# Mutating a minibinder against a CHRD domain-containing protein

The target is a CHRD domain-containing protein from Bacteroidota.

Target sequence: MKVGQGWKVMLMMAVVALSVMTMSCDDDDDNNATGKNYNITGSANGTQVVPAISGTGTGTMTGTYNPNTRVLNYTNSWAGLSGAPTGGGFYSGASGVNGATVGTPWAYNGSTTATGSSSGNMTLTESQEQQLLGGNMYYGYNTATNTNGEIRGQITTQVQ

Starting binder sequence: SEEEMLKLIKILKKMQRKQMRQLLRLYAEERQMVREIFAALAASGDPAAVQAMQQKVERLLQKIQQKPIKKLRKQHEKELKIMLALLQ

Co-folded model of the target and the binder:
């Protein structure tokens, strides 16, 4: 006999219905808010590092983010570092704020130089998606001289 | 039934994700529009002055956008908390 749980289901349906009502207030008919890809770009330098690093290092990143799969694809290049990068990766944080690592750090086991490029992908969690799309994600590279980061670039997103 | 309640929680989470994505997409479009406006201004003005103003506007926009994002996240947490309490 399940009579005692019918009111709980009714209350749950009310919560869902209320949530739907708040969603429909902003109706510019984005009939596929979950389907459109994003372009991503990044431009790294020492002045974006916290605290700032003086130097000639630069970097660029381009890529795409697919919100249906939550897969971020990217191509990143660097030039003018003090030496070959020893590591790097993605981090969560607003511009000027140091934050936590996102995904698996990049490992450069002596396979590159102070100028180079690579590519990769990763699947984001929902929280990481919110950080990326909210403008709160950056990337950067470590070197032997600057073990906590030599260049850093904030990631910007563009709706396709 | 418990099965029905679990389905409703799944539906709520799907809707919450859609709501957050819609908000974040709108805000990404706003940031893009600001970048495009300032790119046009830099072509017809003093680039250094335009860049300084752009940095100020972008920082302000980021602050303005963070409040509704945080508010929506808190609303979603409250909704889910209610659903989980009813499940027990």
């Amino acid at each position: 006999m399940k009579v005692g749980q019918g009111w709980k289901v009714m209350l749950m349906m009310a919560v869902v219905a209320l949530s739907v009502m708040t969603m429909s207030c902003d109706d510019d008919d984005d009939n596929n808010a979950t389907g459109k890809n994003y372009n991503i770009t990044g431009s790294a330098n020492g002045t974006q590092v916290v605290p700032a690093i003086s130097g000639t290092g630069t970097g660029t990143m381009t890529g795409t983010y697919n919100p249906n799969t939550r897969v971020l694809n990217y191509t990143n290049s660097w030039a003018g570092l003090s030496g070959a990068p020893t590591g790097g990766g993605f981090y969560s944080g607003a511009s000027g704020v140091n934050g936590a690592t996102v995904g698996t750090p990049w490992a450069y086991n002596g396979s590159t130089t102070a100028t180079g490029s690579s590519s990769g992908n990763m699947t984001l969690t929902e929280s990481q998606e919110q950080q990326l799309l909210g403008g709160n994600m950056y990337y950067g590279y470590n070197t032997a001289t600057n073990t906590n980061g030599e260049i850093r670039g904030q990631i910007t997103t563009q709706v396709q | 039934s418990e099965e029905e309640m679990l389905k409703l929680i799944k539906i709520l989470k799907k809707m919450q994700r859609k709501q957050m994505r819609q908000l974040l997409r709108l805000y990404a479009e706003e940031r893009q529009m600001v970048r495009e406006i300032f790119a046009a201004l830099a072509a017809s003005g003093d680039p250094a002055a335009v860049q300084a103003m752009q940095q100020k506007v972008e920082r302000l926009l980021q602050k303005i956008q963070q409040k509704p994002i945080k508010k929506l996240r808190k609303q979603h947490e409250k909704e889910l908390k209610i659903m989980l309490a009813l499940l027990q």

All structures and changes in binding described here are computed predictions, and none has been confirmed by measurement.

## 1. A28→V

A28, in the binder's first helix, only grazes the target's Y38, L133 and T157. Is the A28→V variant predicted to bind better than the starting design, worse, or the same?

Far better. Valine rests against all three residues and reaches the target's Q158 and V159, while the binder's Q32 gains a hydrogen bond to the V159 backbone. The added methyl groups probably fill a hollow that alanine leaves open, outweighing a lost salt bridge between binder R17 and target E126. This variant becomes the running best.

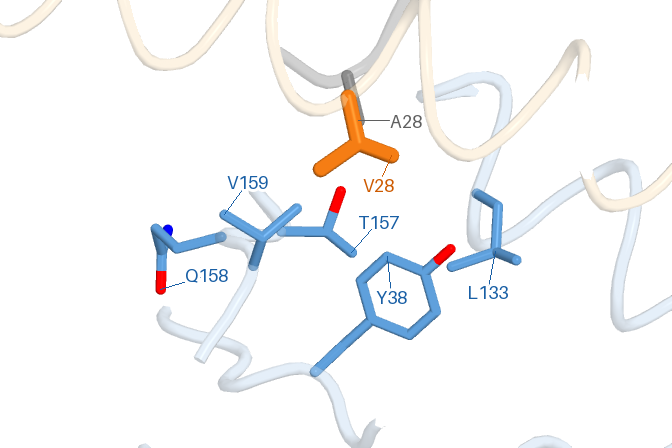
A28→V beside target Y38, L133, T157, Q158 and V159, with the old side chain gray, the new one orange and target residues blue. Only one of the repeated predictions is pictured each time, with dashes for its possible hydrogen bonds; the text follows the consensus of the predictions, so the two can differ.

## 2. R25→E

The binder's R25, in the first helix, hydrogen-bonds to the backbone of target A33 and touches Y38 and V159. Is the R25→E variant expected to be a poorer binder than the running best?

No, it is predicted to be a better one. Glutamate gives up those contacts but forms a salt bridge with target K36, and binder R17 gains one with target E129. A negative charge likely suits the neighboring lysine better than a positive one does. The running best is now A28→V/R25→E.

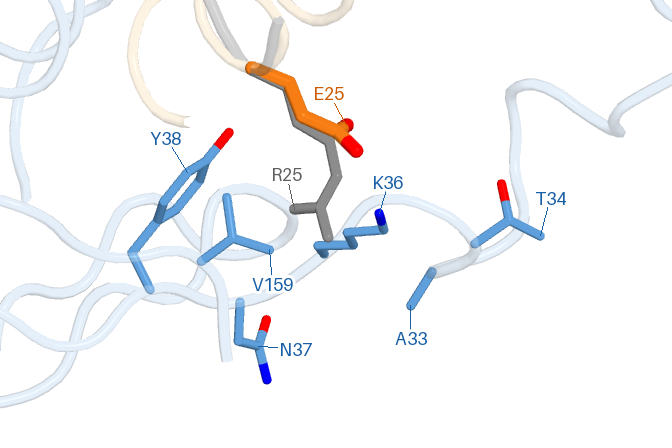
R25→E with target A33, K36, Y38 and V159.

## 3. M33→K

M33 lies in the binder's first helix and makes no lasting contact with the target. Does M33→K help or hurt predicted binding?

Neither. Lysine also stays clear of the target, so its charge presumably has little to act on. The running best stands.

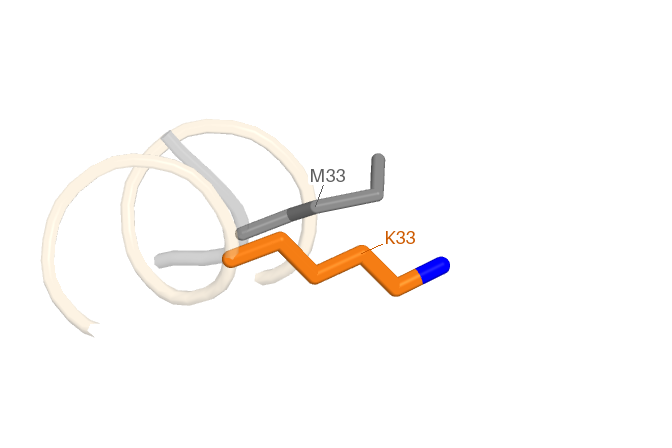
M33→K, with no target residue near enough to draw.

## 4. L60→A

L60, in the binder's second helix, also sits away from the target. Does the L60→A variant gain or lose predicted affinity compared with the running best?

Neither; computed affinity is about the same. Alanine makes no contact either, and although a few hydrogen bonds shift elsewhere, the leucine's bulk seems dispensable. The mutation is not kept.

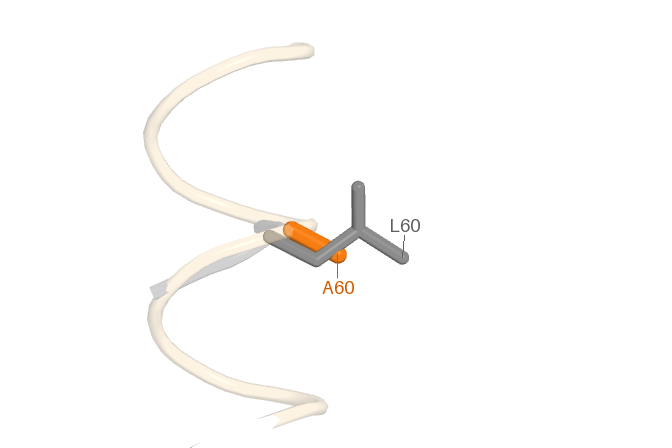
L60→A, with no target residue within drawing range.

## 5. R59→L

R59, in the binder's second helix, hydrogen-bonds to the backbone of S95 in a target loop. Does R59→L weaken or strengthen the modelled association?

It does neither. Leucine cannot make that bond and merely brushes S95, which suggests the bond is worth little, perhaps because water can replace it. The running best is unchanged.

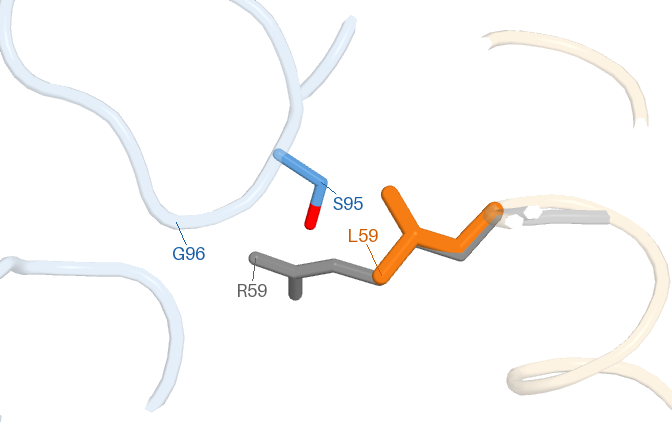
R59→L next to target S95 and G96.

## 6. M83→S

M83, late in the binder's second helix, leans on M12 and V15 of a hydrophobic target helix. Is the M83→S variant predicted to be better than the running best, worse, or the same?

About the same. Serine still touches M12 but loses V15, while the binder's I9 picks up contact with M12. Neighboring side chains may share the work of covering this helix. M83 stays.

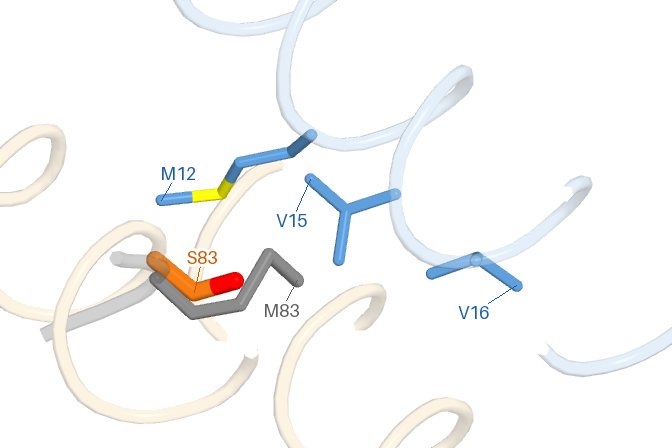
M83→S facing target M12, V15 and V16.

## 7. R17→Y

The binder's R17, in the first helix, forms a salt bridge with target E129 and hydrogen-bonds to the P67 backbone, though it lies near the target's positive R70. Is the R17→Y variant a poorer binder in the prediction?

Yes, a poorer one. Tyrosine touches target E126 and E129 and hydrogen-bonds to the latter, but the salt bridge is gone, and the P67 bond passes to binder R21. A neutral ring is probably a weaker partner for this acidic patch, so R17 is retained.

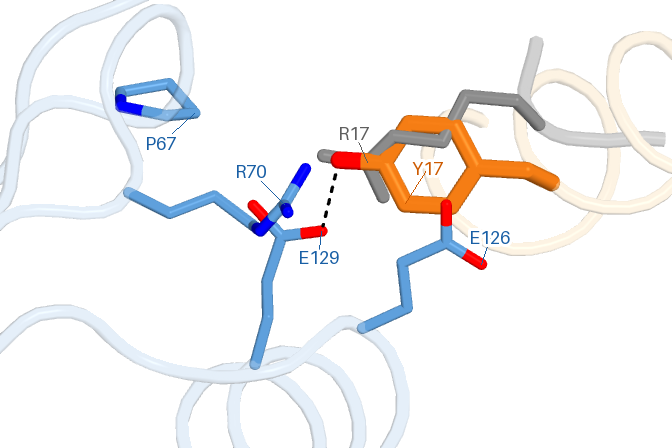
R17→Y among target P67, R70, E126 and E129.

## 8. R31→M

R31, in the binder's first helix, hydrogen-bonds to target T157 and the L133 backbone, and lies against G134. Is R31→M predicted to help or hurt?

It hurts. Methionine holds no consistent contact with the target. It lacks arginine's hydrogen-bond donors, which likely tie the end of a target helix to the nearby strand. The running best keeps R31.

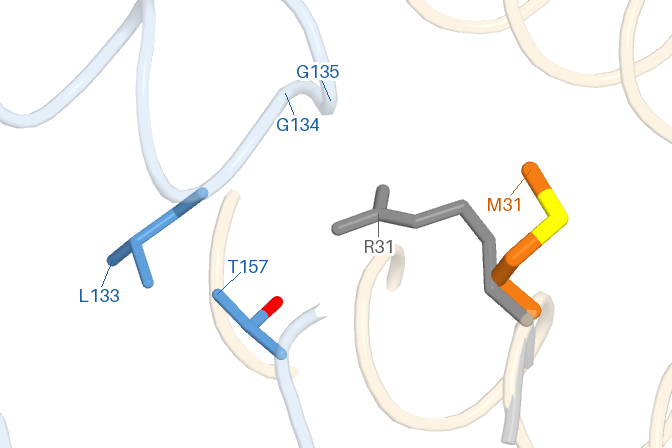
R31→M near target L133, G134 and T157.

## 9. L86→A

Near the end of the binder's second helix, L86 touches target W7, K8, L11 and M12, and its backbone hydrogen-bonds to K8. Does the L86→A variant gain or lose affinity?

Neither; predicted affinity is roughly conserved. Alanine retains only M12, which binder I9 now also touches. As with M83, well-matched hydrophobic contacts on this target helix appear individually expendable. The mutation is set aside.

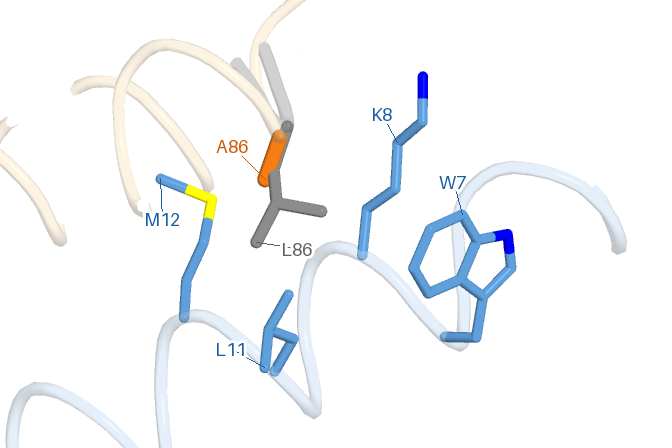
L86→A alongside target W7, K8, L11 and M12.

## 10. L8→Y

L8, early in the binder's first helix, sits against target M12 and M13. Is L8→Y expected to weaken or strengthen the association?

It does neither. Tyrosine keeps both methionines and extends to target V9. The surface is probably open enough to accept a ring without rewarding it, and L8 remains.

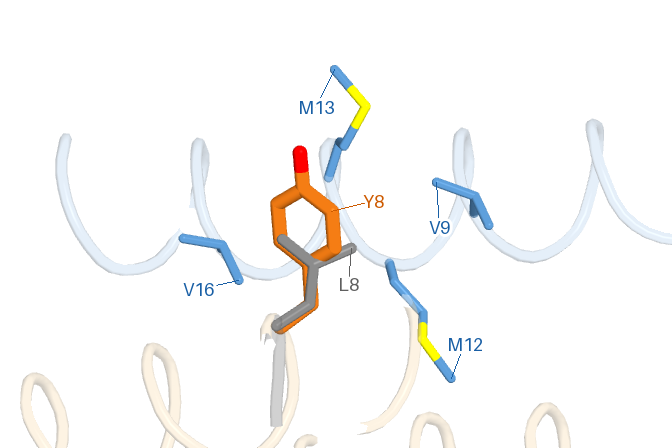
L8→Y with target V9, M12 and M13.

## 11. M20→P

M20, midway along the binder's first helix, rests on target Q130. Is the M20→P variant computed to bind better than the running best, worse, or the same?

Far worse. The prediction finds no reliable placement for the binder, so new contacts cannot be described. Proline lacks a backbone NH and probably distorts the helix carrying R17, V28 and R31; the result says little about the Q130 contact itself. The mutation is dropped.

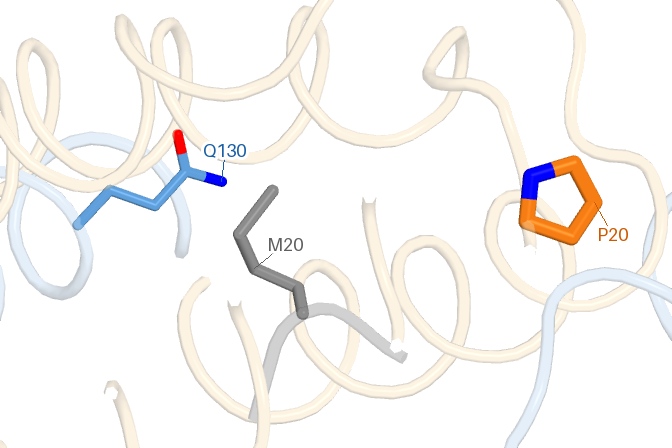
M20→P near target Q130, with the variant laid onto the earlier design's pose.

## 12. L87→S

L87, at the tip of the binder's second helix, makes only glancing contact with target M12. Is the L87→S variant a poorer binder?

No, it is predicted to be about equivalent. Serine skims M12 too, while binder M5 and I9 gain contacts with that target helix and binder L86 loses some. The position seems too peripheral to matter much, and the running best holds.

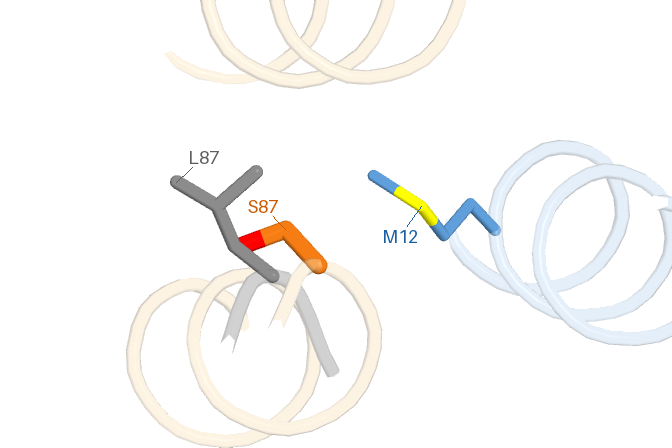
L87→S beside target M12.

## 13. L24→I

The binder's L24, one turn before V28 in the first helix, nestles against target Q130 and L133. Does L24→I help or hurt in the model?

It hurts greatly. Isoleucine keeps L133 but loses Q130. Binder R31 also loses its hydrogen bond to target T157, and binder Q66 its bonds to target G134 and N136. Similar bond losses accompany the neutral L60→A, so they hardly explain the drop. More likely, isoleucine's branch close to the backbone fits poorly in a snug site. L24 is kept.

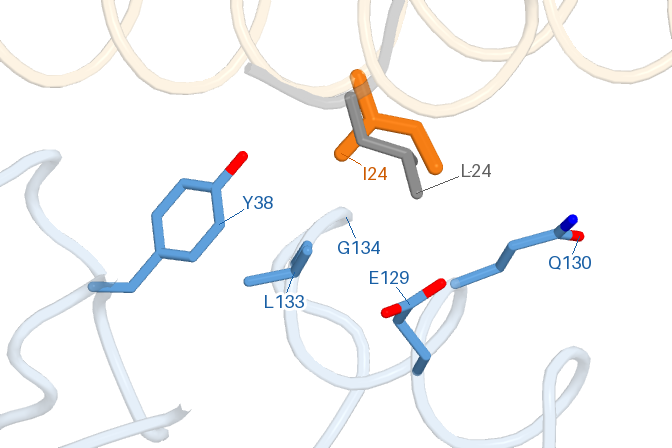
L24→I amid target Y38, E129, Q130, L133 and G134.

## 14. R17→H

In the running best, binder R17 still pairs with target E129 and bonds to the P67 backbone, close to R70. Does the R17→H variant gain or lose predicted affinity?

It loses affinity. Histidine hydrogen-bonds to target R70 and E126 instead, and binder R21 takes over both of R17's partners while giving up target N68. Histidine and tyrosine both find hydrogen bonds yet fall short, suggesting that arginine's reach and full positive charge matter here. R17 stays.

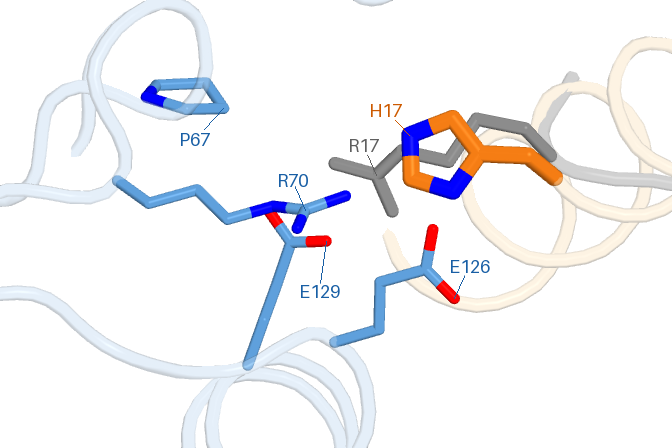
R17→H surrounded by target P67, R70, E126 and E129.

## 15. R21→E

R21, in the binder's first helix, lies against target P67 and hydrogen-bonds to N68. Does R21→E weaken or strengthen the predicted association?

It weakens it. Glutamate loses both contacts and puts a negative charge near target E129, probably causing repulsion. The swap favored at binder position 25 meets an acid here rather than a lysine, and is not adopted.

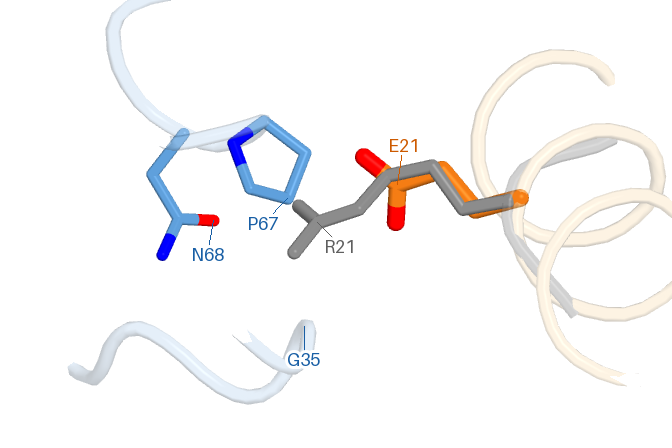
R21→E near target G35, P67 and N68.

## 16. M15→F

M15, in the binder's first helix, covers target V16, S19, V20 and M23. Is the M15→F variant predicted to be better than the running best, worse, or the same?

About the same. Phenylalanine keeps all but S19, and binder Q19 loses its hydrogen bond to the backbone of that serine. Either hydrophobic side chain seems to serve, and M15 remains.

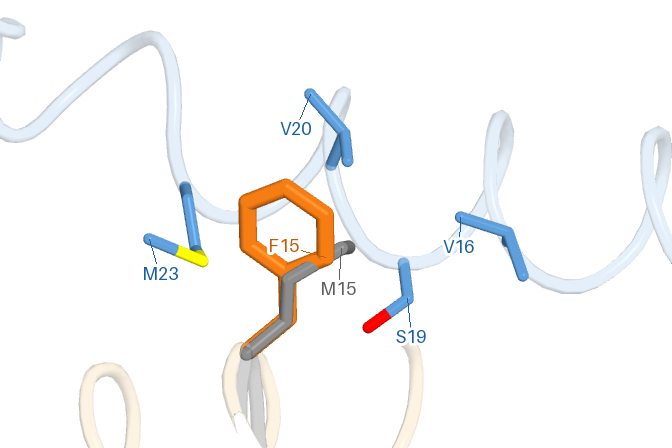
M15→F against target V16, S19, V20 and M23.

## What this target wants from a binder

The best design overall is A28→V/R25→E, predicted to bind far better than the starting design.

Final binder sequence: SEEEMLKLIKILKKMQRKQMRQLLELYVEERQMVREIFAALAASGDPAAVQAMQQKVERLLQKIQQKPIKKLRKQHEKELKIMLALLQ

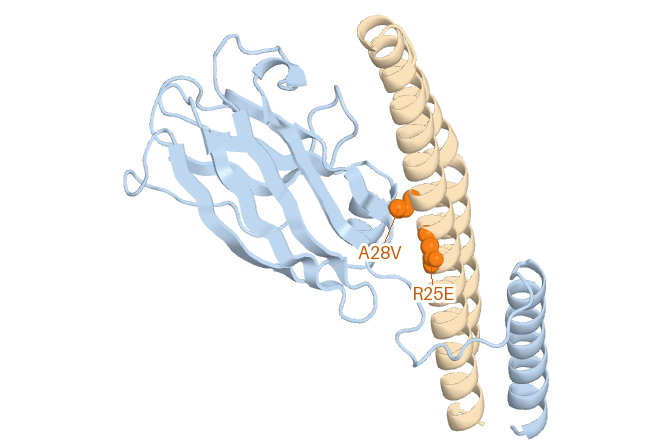
The whole final complex, with the target pale blue, the binder pale orange and the side chains at binder positions 25 and 28 as orange spheres.

The predictions place the decisive contacts in the middle of the binder's first helix. They favor valine over alanine at 28, against target Y38, L133 and T157 to V159, and leucine over isoleucine at 24, against target Q130 and L133.

Around that core, they favor side chains matched to their polar neighbors: glutamate at 25 for target K36, arginine at 17 for E129 and the P67 backbone, arginine at 21 for P67 and N68, and arginine at 31 for T157 and the L133 backbone.

Binder positions 8, 15, 83, 86 and 87, along the target's hydrophobic helix, each tolerate the single mutation tried, as do 33, 59 and 60, but none offers a predicted gain. The predictions argue against proline within the first helix, isoleucine at 24, an acid at 21, tyrosine or histidine at 17, and giving up the hydrogen-bonding side chain at 31.